# Side-chain replacements in an antibody against a RelE/ParE family toxin

Target sequence: MRLLWSERALVDLGRAAEWSISQAEAVVNAMTWMAETGFSLGRHVAGAEDLYWPAPPLGVFYRVESETMHVLRVIDVRRRREPW

Starting antibody Fv: VH: EVQLQESGPGLVKPSQSLSLTCTVTGYSITGEGEWNWLRQLPGNKLEWMGYILSDGSAYYNPSLKRRISITRDTSKNQFFLQLNSVTTEDTATYYCARFNVIHPEEGSYWGQGTSVTVSS VL: DIQMTQTTSSLSASLGDRVTISCRASQDIFNLLNWYQQKPDGTVKLLIYYASTLQSGVPSRFSGSGSGTDYSLTISNLDQDDIATYFCQQGVVEPLTFGGGTKLEIK

Folding the sequences together gives this model.
Amino acid sequence: MRLLWSERALVDLGRAAEWSISQAEAVVNAMTWMAETGFSLGRHVAGAEDLYWPAPPLGVFYRVESETMHVLRVIDVRRRREPW
Amino acid sequence: EVQLQESGPGLVKPSQSLSLTCTVTGYSITGEGEWNWLRQLPGNKLEWMGYILSDGSAYYNPSLKRRISITRDTSKNQFFLQLNSVTTEDTATYYCARFNVIHPEEGSYWGQGTSVTVSS
Amino acid sequence: DIQMTQTTSSLSASLGDRVTISCRASQDIFNLLNWYQQKPDGTVKLLIYYASTLQSGVPSRFSGSGSGTDYSLTISNLDQDDIATYFCQQGVVEPLTFGGGTKLEIK
Repeated sequence: MRLLWSERALVDLGRAAEWSISQAEAVVNAMTWMAETGFSLGRHVAGAEDLYWPAPPLGVFYRVESETMHVLRVIDVRRRREPW
Repeated sequence: EVQLQESGPGLVKPSQSLSLTCTVTGYSITGEGEWNWLRQLPGNKLEWMGYILSDGSAYYNPSLKRRISITRDTSKNQFFLQLNSVTTEDTATYYCARFNVIHPEEGSYWGQGTSVTVSS
Repeated sequence: DIQMTQTTSSLSASLGDRVTISCRASQDIFNLLNWYQQKPDGTVKLLIYYASTLQSGVPSRFSGSGSGTDYSLTISNLDQDDIATYFCQQGVVEPLTFGGGTKLEIK
């Protein structure tokens, strides 16, 4: 499965890396693993097609369309009370 | 504090529908979180049945697909389980629960459970 | 589906003991594992989330550990109030799934 990062998700990831490179890397590794194995492990949180993967203290919003996993957002759950 | 309470009939005949109500106090069911139905089958077997989300969309365990419906009435702050075409294998204790996958530190709140027997 | 396995269905120990309850996932769940306590009256309480993070209000004699597919709940200094059935649960992939439970009795 192909892994694509939205421009917004890349900015989010860069902001996370400013305070923790290792936690930003953990997000990349988890999403890469899911894409490479073809296992989407997230679950619905709001809306029909969006999936959520917890990578505490970060959370990942993404979609799967056929052969592509699209990362939409990487949030810091300590700072936000809503999914994105 | 969020409190959940299950209600409904304790005895249902085979081939009929099981209908349960979860009454929620202390938090709006349109708030953040997932509003779940679960059941405990004989032998301590906990099964997630499905949930309804804050926007009203519902998702179900594939094992119960086409028999289950989860709906809500936001004006009464209640959500509902309907399980169609029941058999004796649906005899269980049924729970409603609120989880929050984004903010698990908010806790997990379960009703006290209601026993349902499917018997002729 | 991710299957969760607790191979020990019941466990008997003495007051003050330390016990460890094991849980295994059918695939890597990345520490996204909950532990629940179900008391004999049926009430259910979250003890631990994210494999090792203690829920607010839970005594520190409860602890969680593990990674990948193998996880454990440890209860130290066992107390009469710990008579319960303990369930692990992965809560991040639909369908949500639970282990079969480990019933703890104190002799």

The target was a type II toxin-antitoxin system RelE/ParE family toxin from Candidatus Aeolococcaceae. All structures and outcomes here were computed, not measured. Antibody residues carry H: (heavy chain) or L: (light chain), target residues have no prefix, and numbering is sequential along each chain.

## The site

The starting antibody centred on a target loop containing Leu41, Arg43 and His44. H:Glu34 formed a salt bridge with Arg43, while the backbones of L:Gly91 and L:Val92 hydrogen-bonded to the same residue. To one side, CDR-L1 covered a hydrophobic patch around Trp33 and Trp53. To the other, CDR-H3 reached Tyr52 and Val77.

Each mutant was made from, and compared with, the best design so far, called the incumbent.

## H:S57K, L:L32N and L:V93T

The mutant combining H:S57K, L:L32N and L:V93T ranked better than the starting design and became the incumbent. In CDR-L3, L:Thr93 kept valine's contact with Leu41 and added hydrogen bonds to the backbone of Ser40 and Gly42, as suits a side chain of similar shape bearing a hydroxyl. In CDR-H2, H:Lys57 grazed Gly47, whereas serine had lacked a steady partner. In CDR-L1, L:Asn32 only brushed Trp53 and Pro54, against which leucine had packed. The new hydrogen bonds may have helped, but no replacement could be credited individually.

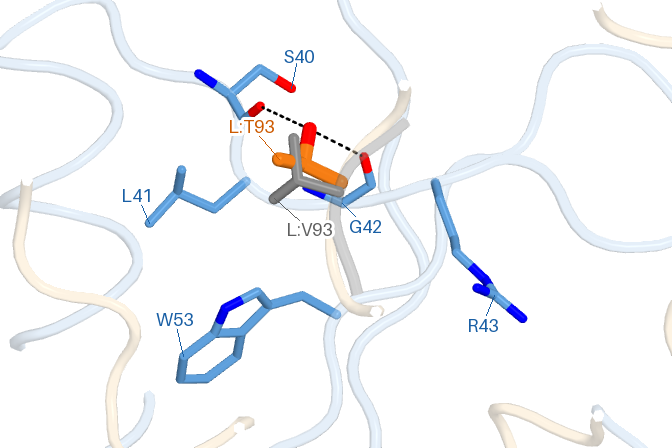
L:V93T beside Ser40, Leu41 and Gly42, with the old side chain in gray, the new one in orange and target residues in blue. Only one of the repeated predictions is pictured each time, with dashes for its possible hydrogen bonds; the text counts only contacts that most of the models share.

## H:H103G

With H:H103G, computed binding went down sharply. The CDR-H3 histidine had rested against Val77, which glycine scarcely reached. Removing the ring probably cost packing and may also have loosened the loop, since glycine allows more backbone conformations. The incumbent stayed.

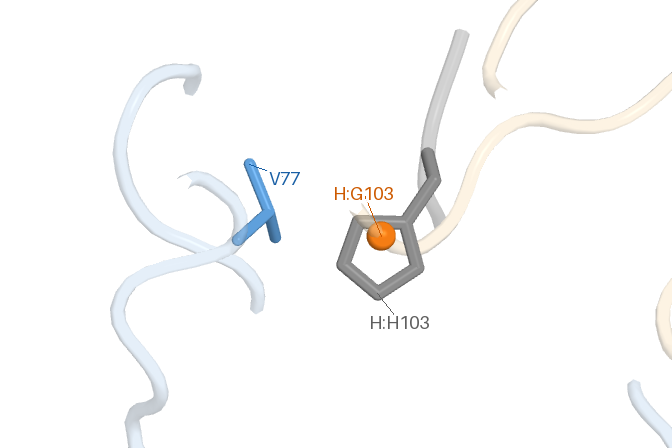
H:H103G near Val77, with the old binder laid onto the new pose.

## L:V92Y

L:V92Y gave a poorer predicted binder and was dropped. Tyrosine kept this CDR-L3 position against Trp53 and Pro54, reached Leu41 and hydrogen-bonded to Trp53. However, the backbone hydrogen bond with Arg43 disappeared, and L:Phe30 lost Trp33 and Leu41. The larger ring seemed to gain its contacts at a neighbour's expense.

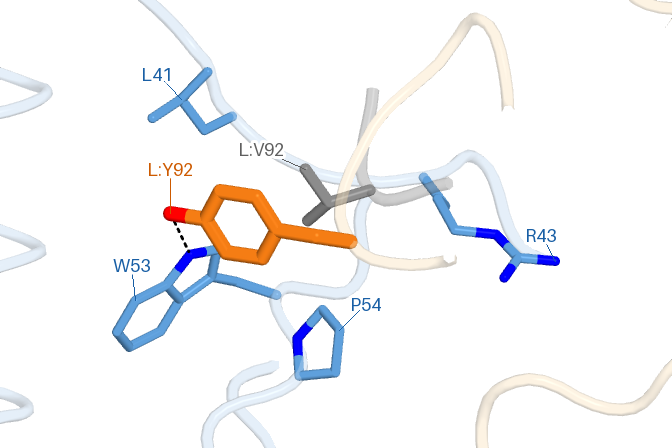
L:V92Y with Leu41, Arg43, Trp53 and Pro54.

## H:Y59M

The H:Y59M mutant ranked about the same, so tyrosine remained. Both side chains lay against His44 from CDR-H2. A flexible, nonpolar methionine apparently covered this histidine about as well as an aromatic ring did.

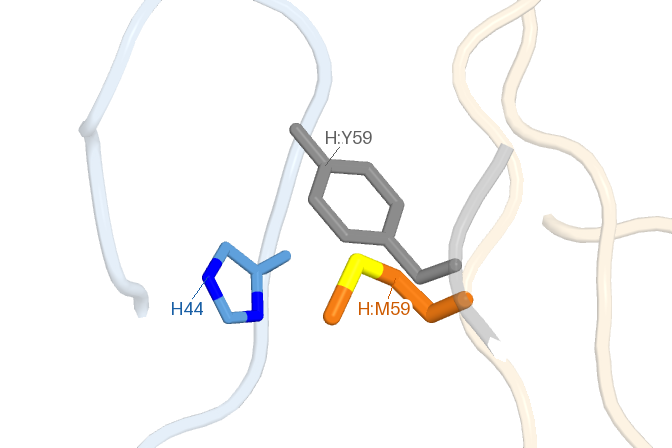
H:Y59M beside His44.

## L:N32I

Computed binding went down with L:N32I, and asparagine was retained. Isoleucine packed against Pro54, where asparagine had only skimmed Pro54 and Trp53. Meanwhile, L:Val92 lost both its Pro54 contact and its backbone hydrogen bond with Arg43. The branched side chain may have crowded CDR-L3 out of position.

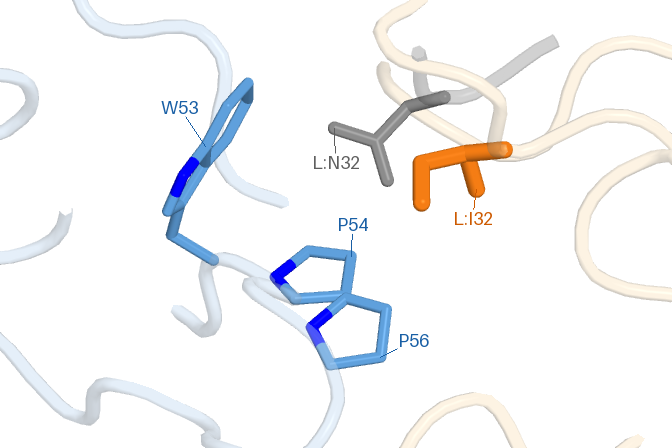
L:N32I with Trp53, Pro54 and Pro56.

## L:Q27V

L:Q27V produced a better predicted binder and was carried forward. This CDR-L1 position touched Phe39 before and after, and a compact hydrophobic group plausibly suited that ring better than a polar amide. Changes elsewhere may also have contributed: H:Tyr51 gained a hydrogen bond to Arg43, and L:Thr93 exchanged its bond to the Gly42 backbone for one to that of Leu41.

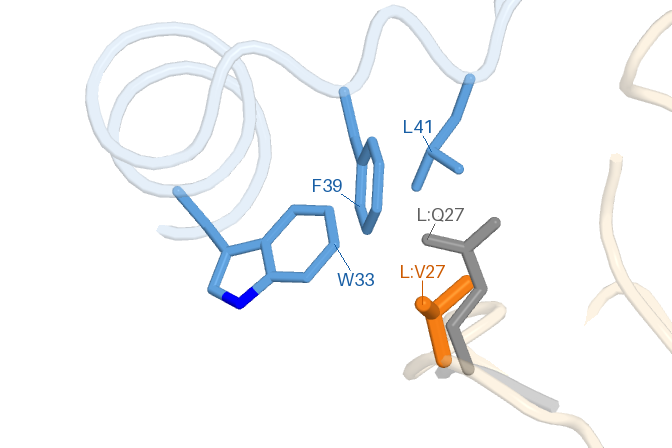
L:Q27V with Trp33, Phe39 and Leu41.

## H:Y51Q

The mutant carrying H:Y51Q ranked worse and was set aside. In the incumbent, this CDR-H2 tyrosine both packed against Arg43 and hydrogen-bonded to it. Glutamine bonded to the His44 backbone instead, which apparently did not make up for losing a broad ring beside the arginine.

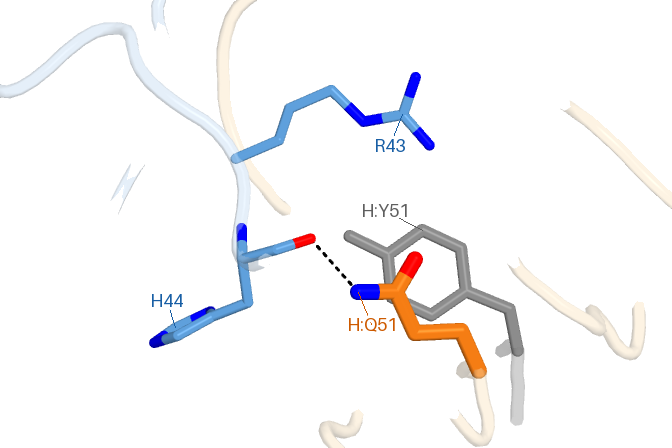
H:Y51Q beside Arg43 and His44.

## L:F30I

L:F30I made a far poorer predicted binder and was not kept. From CDR-L1, phenylalanine had spanned Ala30, Trp33, Leu41 and Trp53, whereas isoleucine reached only Trp53. Both residues are hydrophobic, so the difference probably lay in the reach and flat shape of the ring.

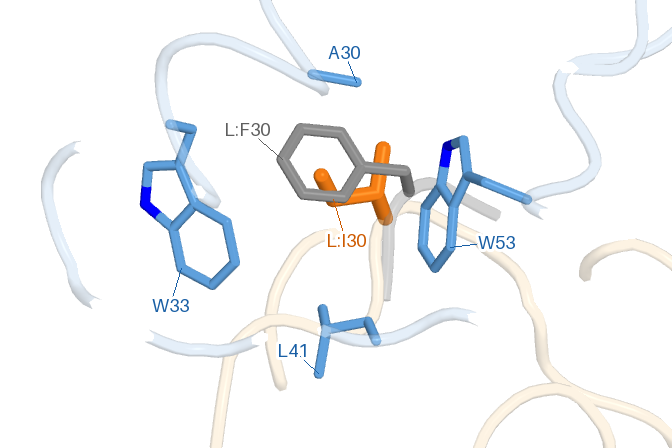
L:F30I with Ala30, Trp33, Leu41 and Trp53.

## H:E34N

After H:E34N, computed binding went down, leaving the incumbent in place. The CDR-H1 glutamate had lain against Arg43 and formed a salt bridge with it. The shorter, neutral asparagine offered only a hydrogen bond. This comparison alone could not separate the loss of charge from an awkward fit of the amide.

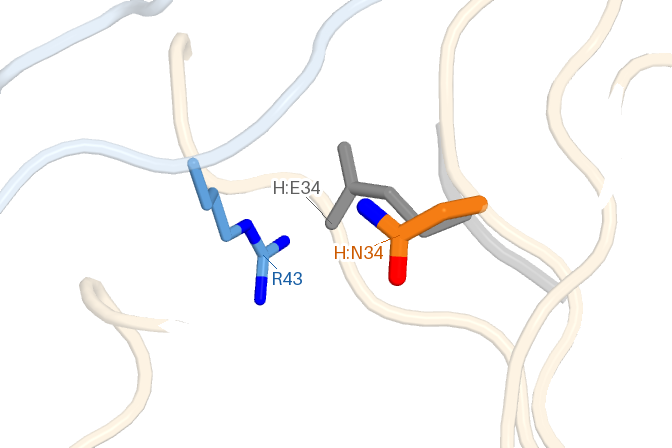
H:E34N beside Arg43.

## H:I102L, L:Y50R and L:V92A

Together, H:I102L, L:Y50R and L:V92A ranked far worse, and none was kept. In CDR-H3, H:Leu102 held Tyr52 but lost Val77. In CDR-L2, L:Arg50 met Pro54's near neighbour Pro56, as tyrosine had, while introducing a positive charge. L:Ala92 stayed on Pro54 but lacked the backbone hydrogen bond with Arg43. Any of these changes could have contributed.

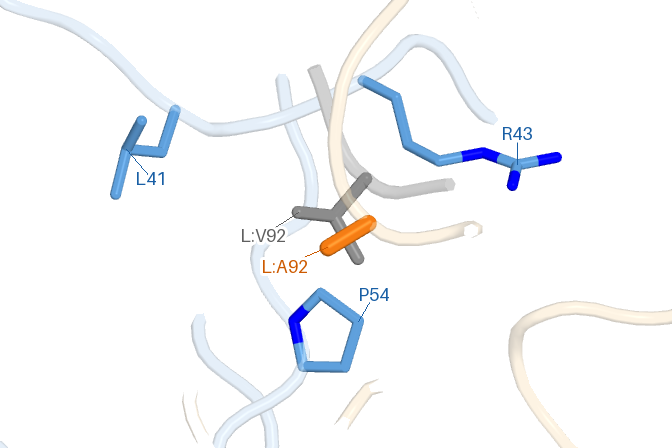
L:V92A with Leu41, Arg43 and Pro54.

## L:G91D

The L:G91D mutant was a poorer predicted binder, so glycine stayed. This CDR-L3 position hydrogen-bonded to Arg43 through its backbone in both designs, and the added carboxylate formed no salt bridge. The contacts did not explain the decline, although confining an unpaired charge can be costly.

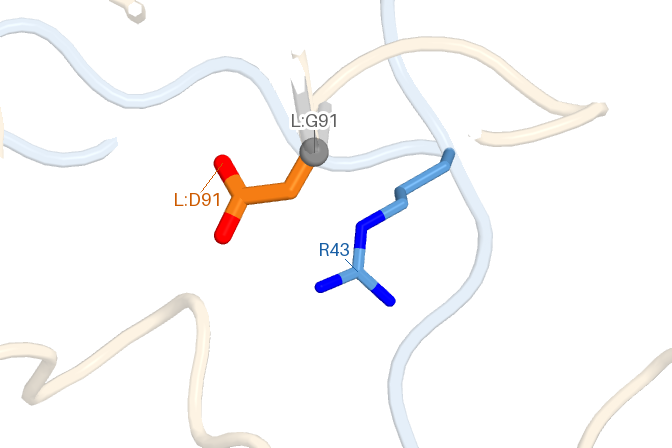
L:G91D beside Arg43.

## H:V101N

H:V101N ranked worse and was discarded. The CDR-H3 valine had touched both Arg43 and Tyr52, but asparagine kept only Arg43. A polar amide was probably a poorer partner for the tyrosine ring than valine's methyl groups.

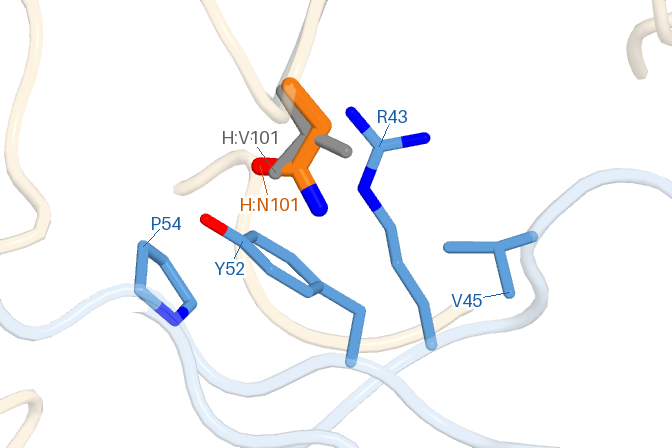
H:V101N with Arg43, Val45, Tyr52 and Pro54.

## L:D28P

Computed binding went up with L:D28P, and this mutant became the incumbent. In CDR-L1, aspartate had made only glancing contact with Trp33 and Leu41, whereas proline settled against Trp33. Proline rings often pack well on aromatic faces, and this one may also have stiffened the loop. Elsewhere, H:Glu32 gained a salt bridge with Arg81 and a hydrogen bond to the Glu82 backbone, so the benefit need not have been purely local. L:Val92 lost its backbone bond with Arg43, suggesting that this bond was dispensable here.

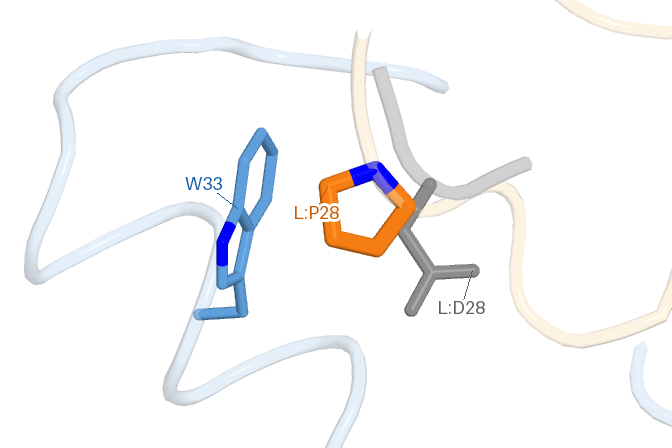
L:D28P beside Trp33.

## H:E34S

H:E34S left computed binding essentially unchanged and was not adopted. Serine hardly reached Arg43, giving up glutamate's packing and salt bridge. The charge therefore seemed unnecessary, at least in this incumbent. The contacts did not reveal why serine was tolerated when asparagine, tried in an earlier incumbent, was not.

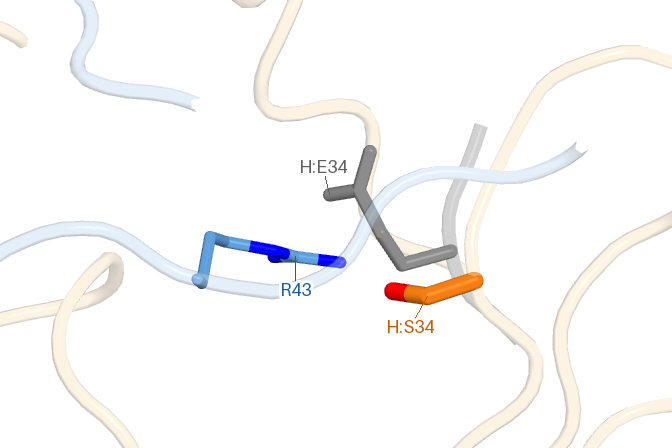
H:E34S beside Arg43.

## L:F30L

The L:F30L mutant ranked far worse, and phenylalanine remained. Leucine preserved the contacts with Ala30 and Trp53 but lost Trp33 and Leu41, and L:Val27 also came away from Trp33. Like the isoleucine result, this suggested that a branched aliphatic side chain could not bridge the patch as the ring did.

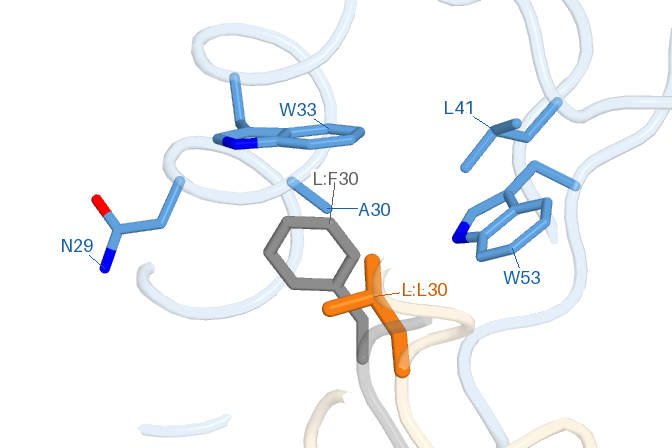
L:F30L with Ala30, Trp33, Leu41 and Trp53.

## H:I102L, L:N32A and L:T93Q

Combining H:I102L, L:N32A and L:T93Q yielded a poorer predicted binder, and the incumbent stood. H:Leu102 again lost Val77, while keeping Tyr52, Glu82 and Trp84. L:Asn32 had by now packed against Trp53 and hydrogen-bonded to the Pro54 backbone, but alanine made no lasting contact. L:Gln93 left Leu41 for Phe39 and the Ser40 backbone. The cost could not be assigned to any single replacement.

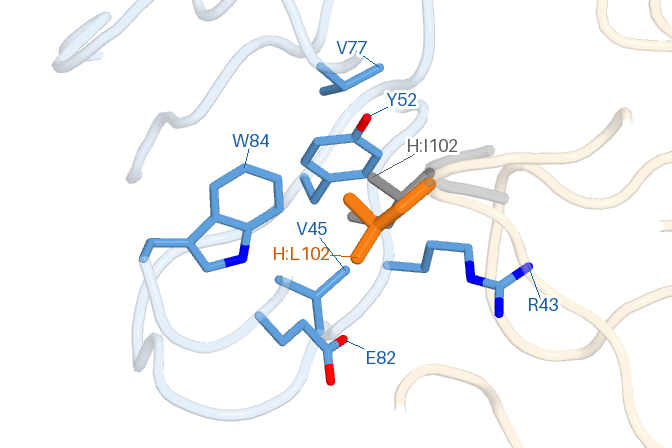
H:I102L with Tyr52, Val77, Glu82 and Trp84.

## H:K57S, L:V27Q and L:T93V

When H:K57S, L:V27Q and L:T93V restored the starting residues at these positions, computed binding went down. H:Ser57 lacked the salt bridge that lysine had come to form with Glu49. L:Gln27 kept Phe39 but lost Trp33, and L:Val93 touched Leu41 without bonding to its backbone. The result supported keeping the incumbent's residues as a group, without separating their contributions.

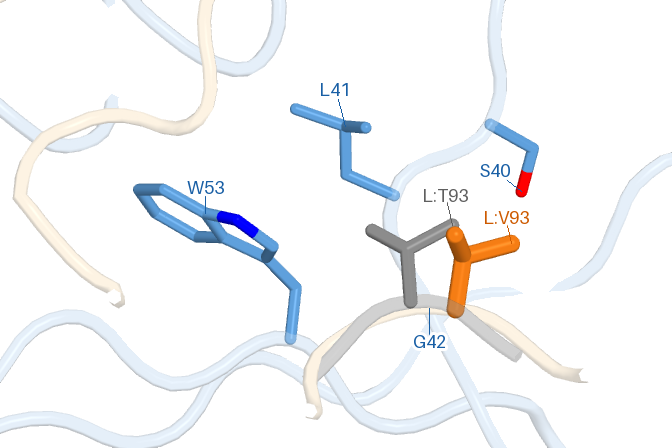
L:T93V with Ser40, Leu41, Gly42 and Trp53.

## The final design

The best design overall was the incumbent established by L:D28P. It carried H:S57K, L:Q27V, L:D28P, L:L32N and L:V93T, ranked far better than the starting antibody, and had a confidently predicted interface.

Final antibody Fv: VH: EVQLQESGPGLVKPSQSLSLTCTVTGYSITGEGEWNWLRQLPGNKLEWMGYILSDGKAYYNPSLKRRISITRDTSKNQFFLQLNSVTTEDTATYYCARFNVIHPEEGSYWGQGTSVTVSS VL: DIQMTQTTSSLSASLGDRVTISCRASVPIFNNLNWYQQKPDGTVKLLIYYASTLQSGVPSRFSGSGSGTDYSLTISNLDQDDIATYFCQQGVTEPLTFGGGTKLEIK

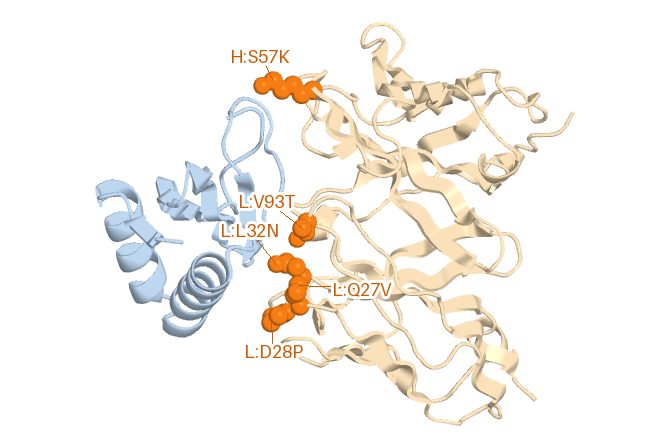
The whole final complex, with the target in pale blue, the binder in pale orange and side chains that differ from the start as orange spheres.

## What this target wanted from a binder

The predictions favored close nonpolar coverage of Trp33, Phe39, Leu41 and Trp53. The aromatic ring of L:Phe30 was the clearest requirement, with the compact L:Val27 and L:Pro28 preferred over the original polar residues beside it. Small polar side chains able to bond to the target backbone, L:Asn32 and L:Thr93, appeared to suit the edge of this patch. The evidence for L:Thr93, as for H:Lys57 opposite Glu49, came only from combined replacements.

Around Arg43 and Tyr52, the predictions favored an aromatic H:Tyr51, a nonpolar H:Val101, and the small L:Gly91 and L:Val92. H:His103 appeared important against Val77, with H:Ile102 a less certain preference. There was more freedom at H:Tyr59, which tolerated methionine, and at H:Glu34, which tolerated serine though not asparagine.

The replacements most clearly to avoid were those that traded the L:Phe30 ring for a branched aliphatic group or stripped H:His103 to glycine. Tyrosine in place of L:Val92, isoleucine in place of L:Asn32 and aspartate in place of L:Gly91 were also disfavored. In these models, a new contact was best judged together with what its neighbours gained or lost.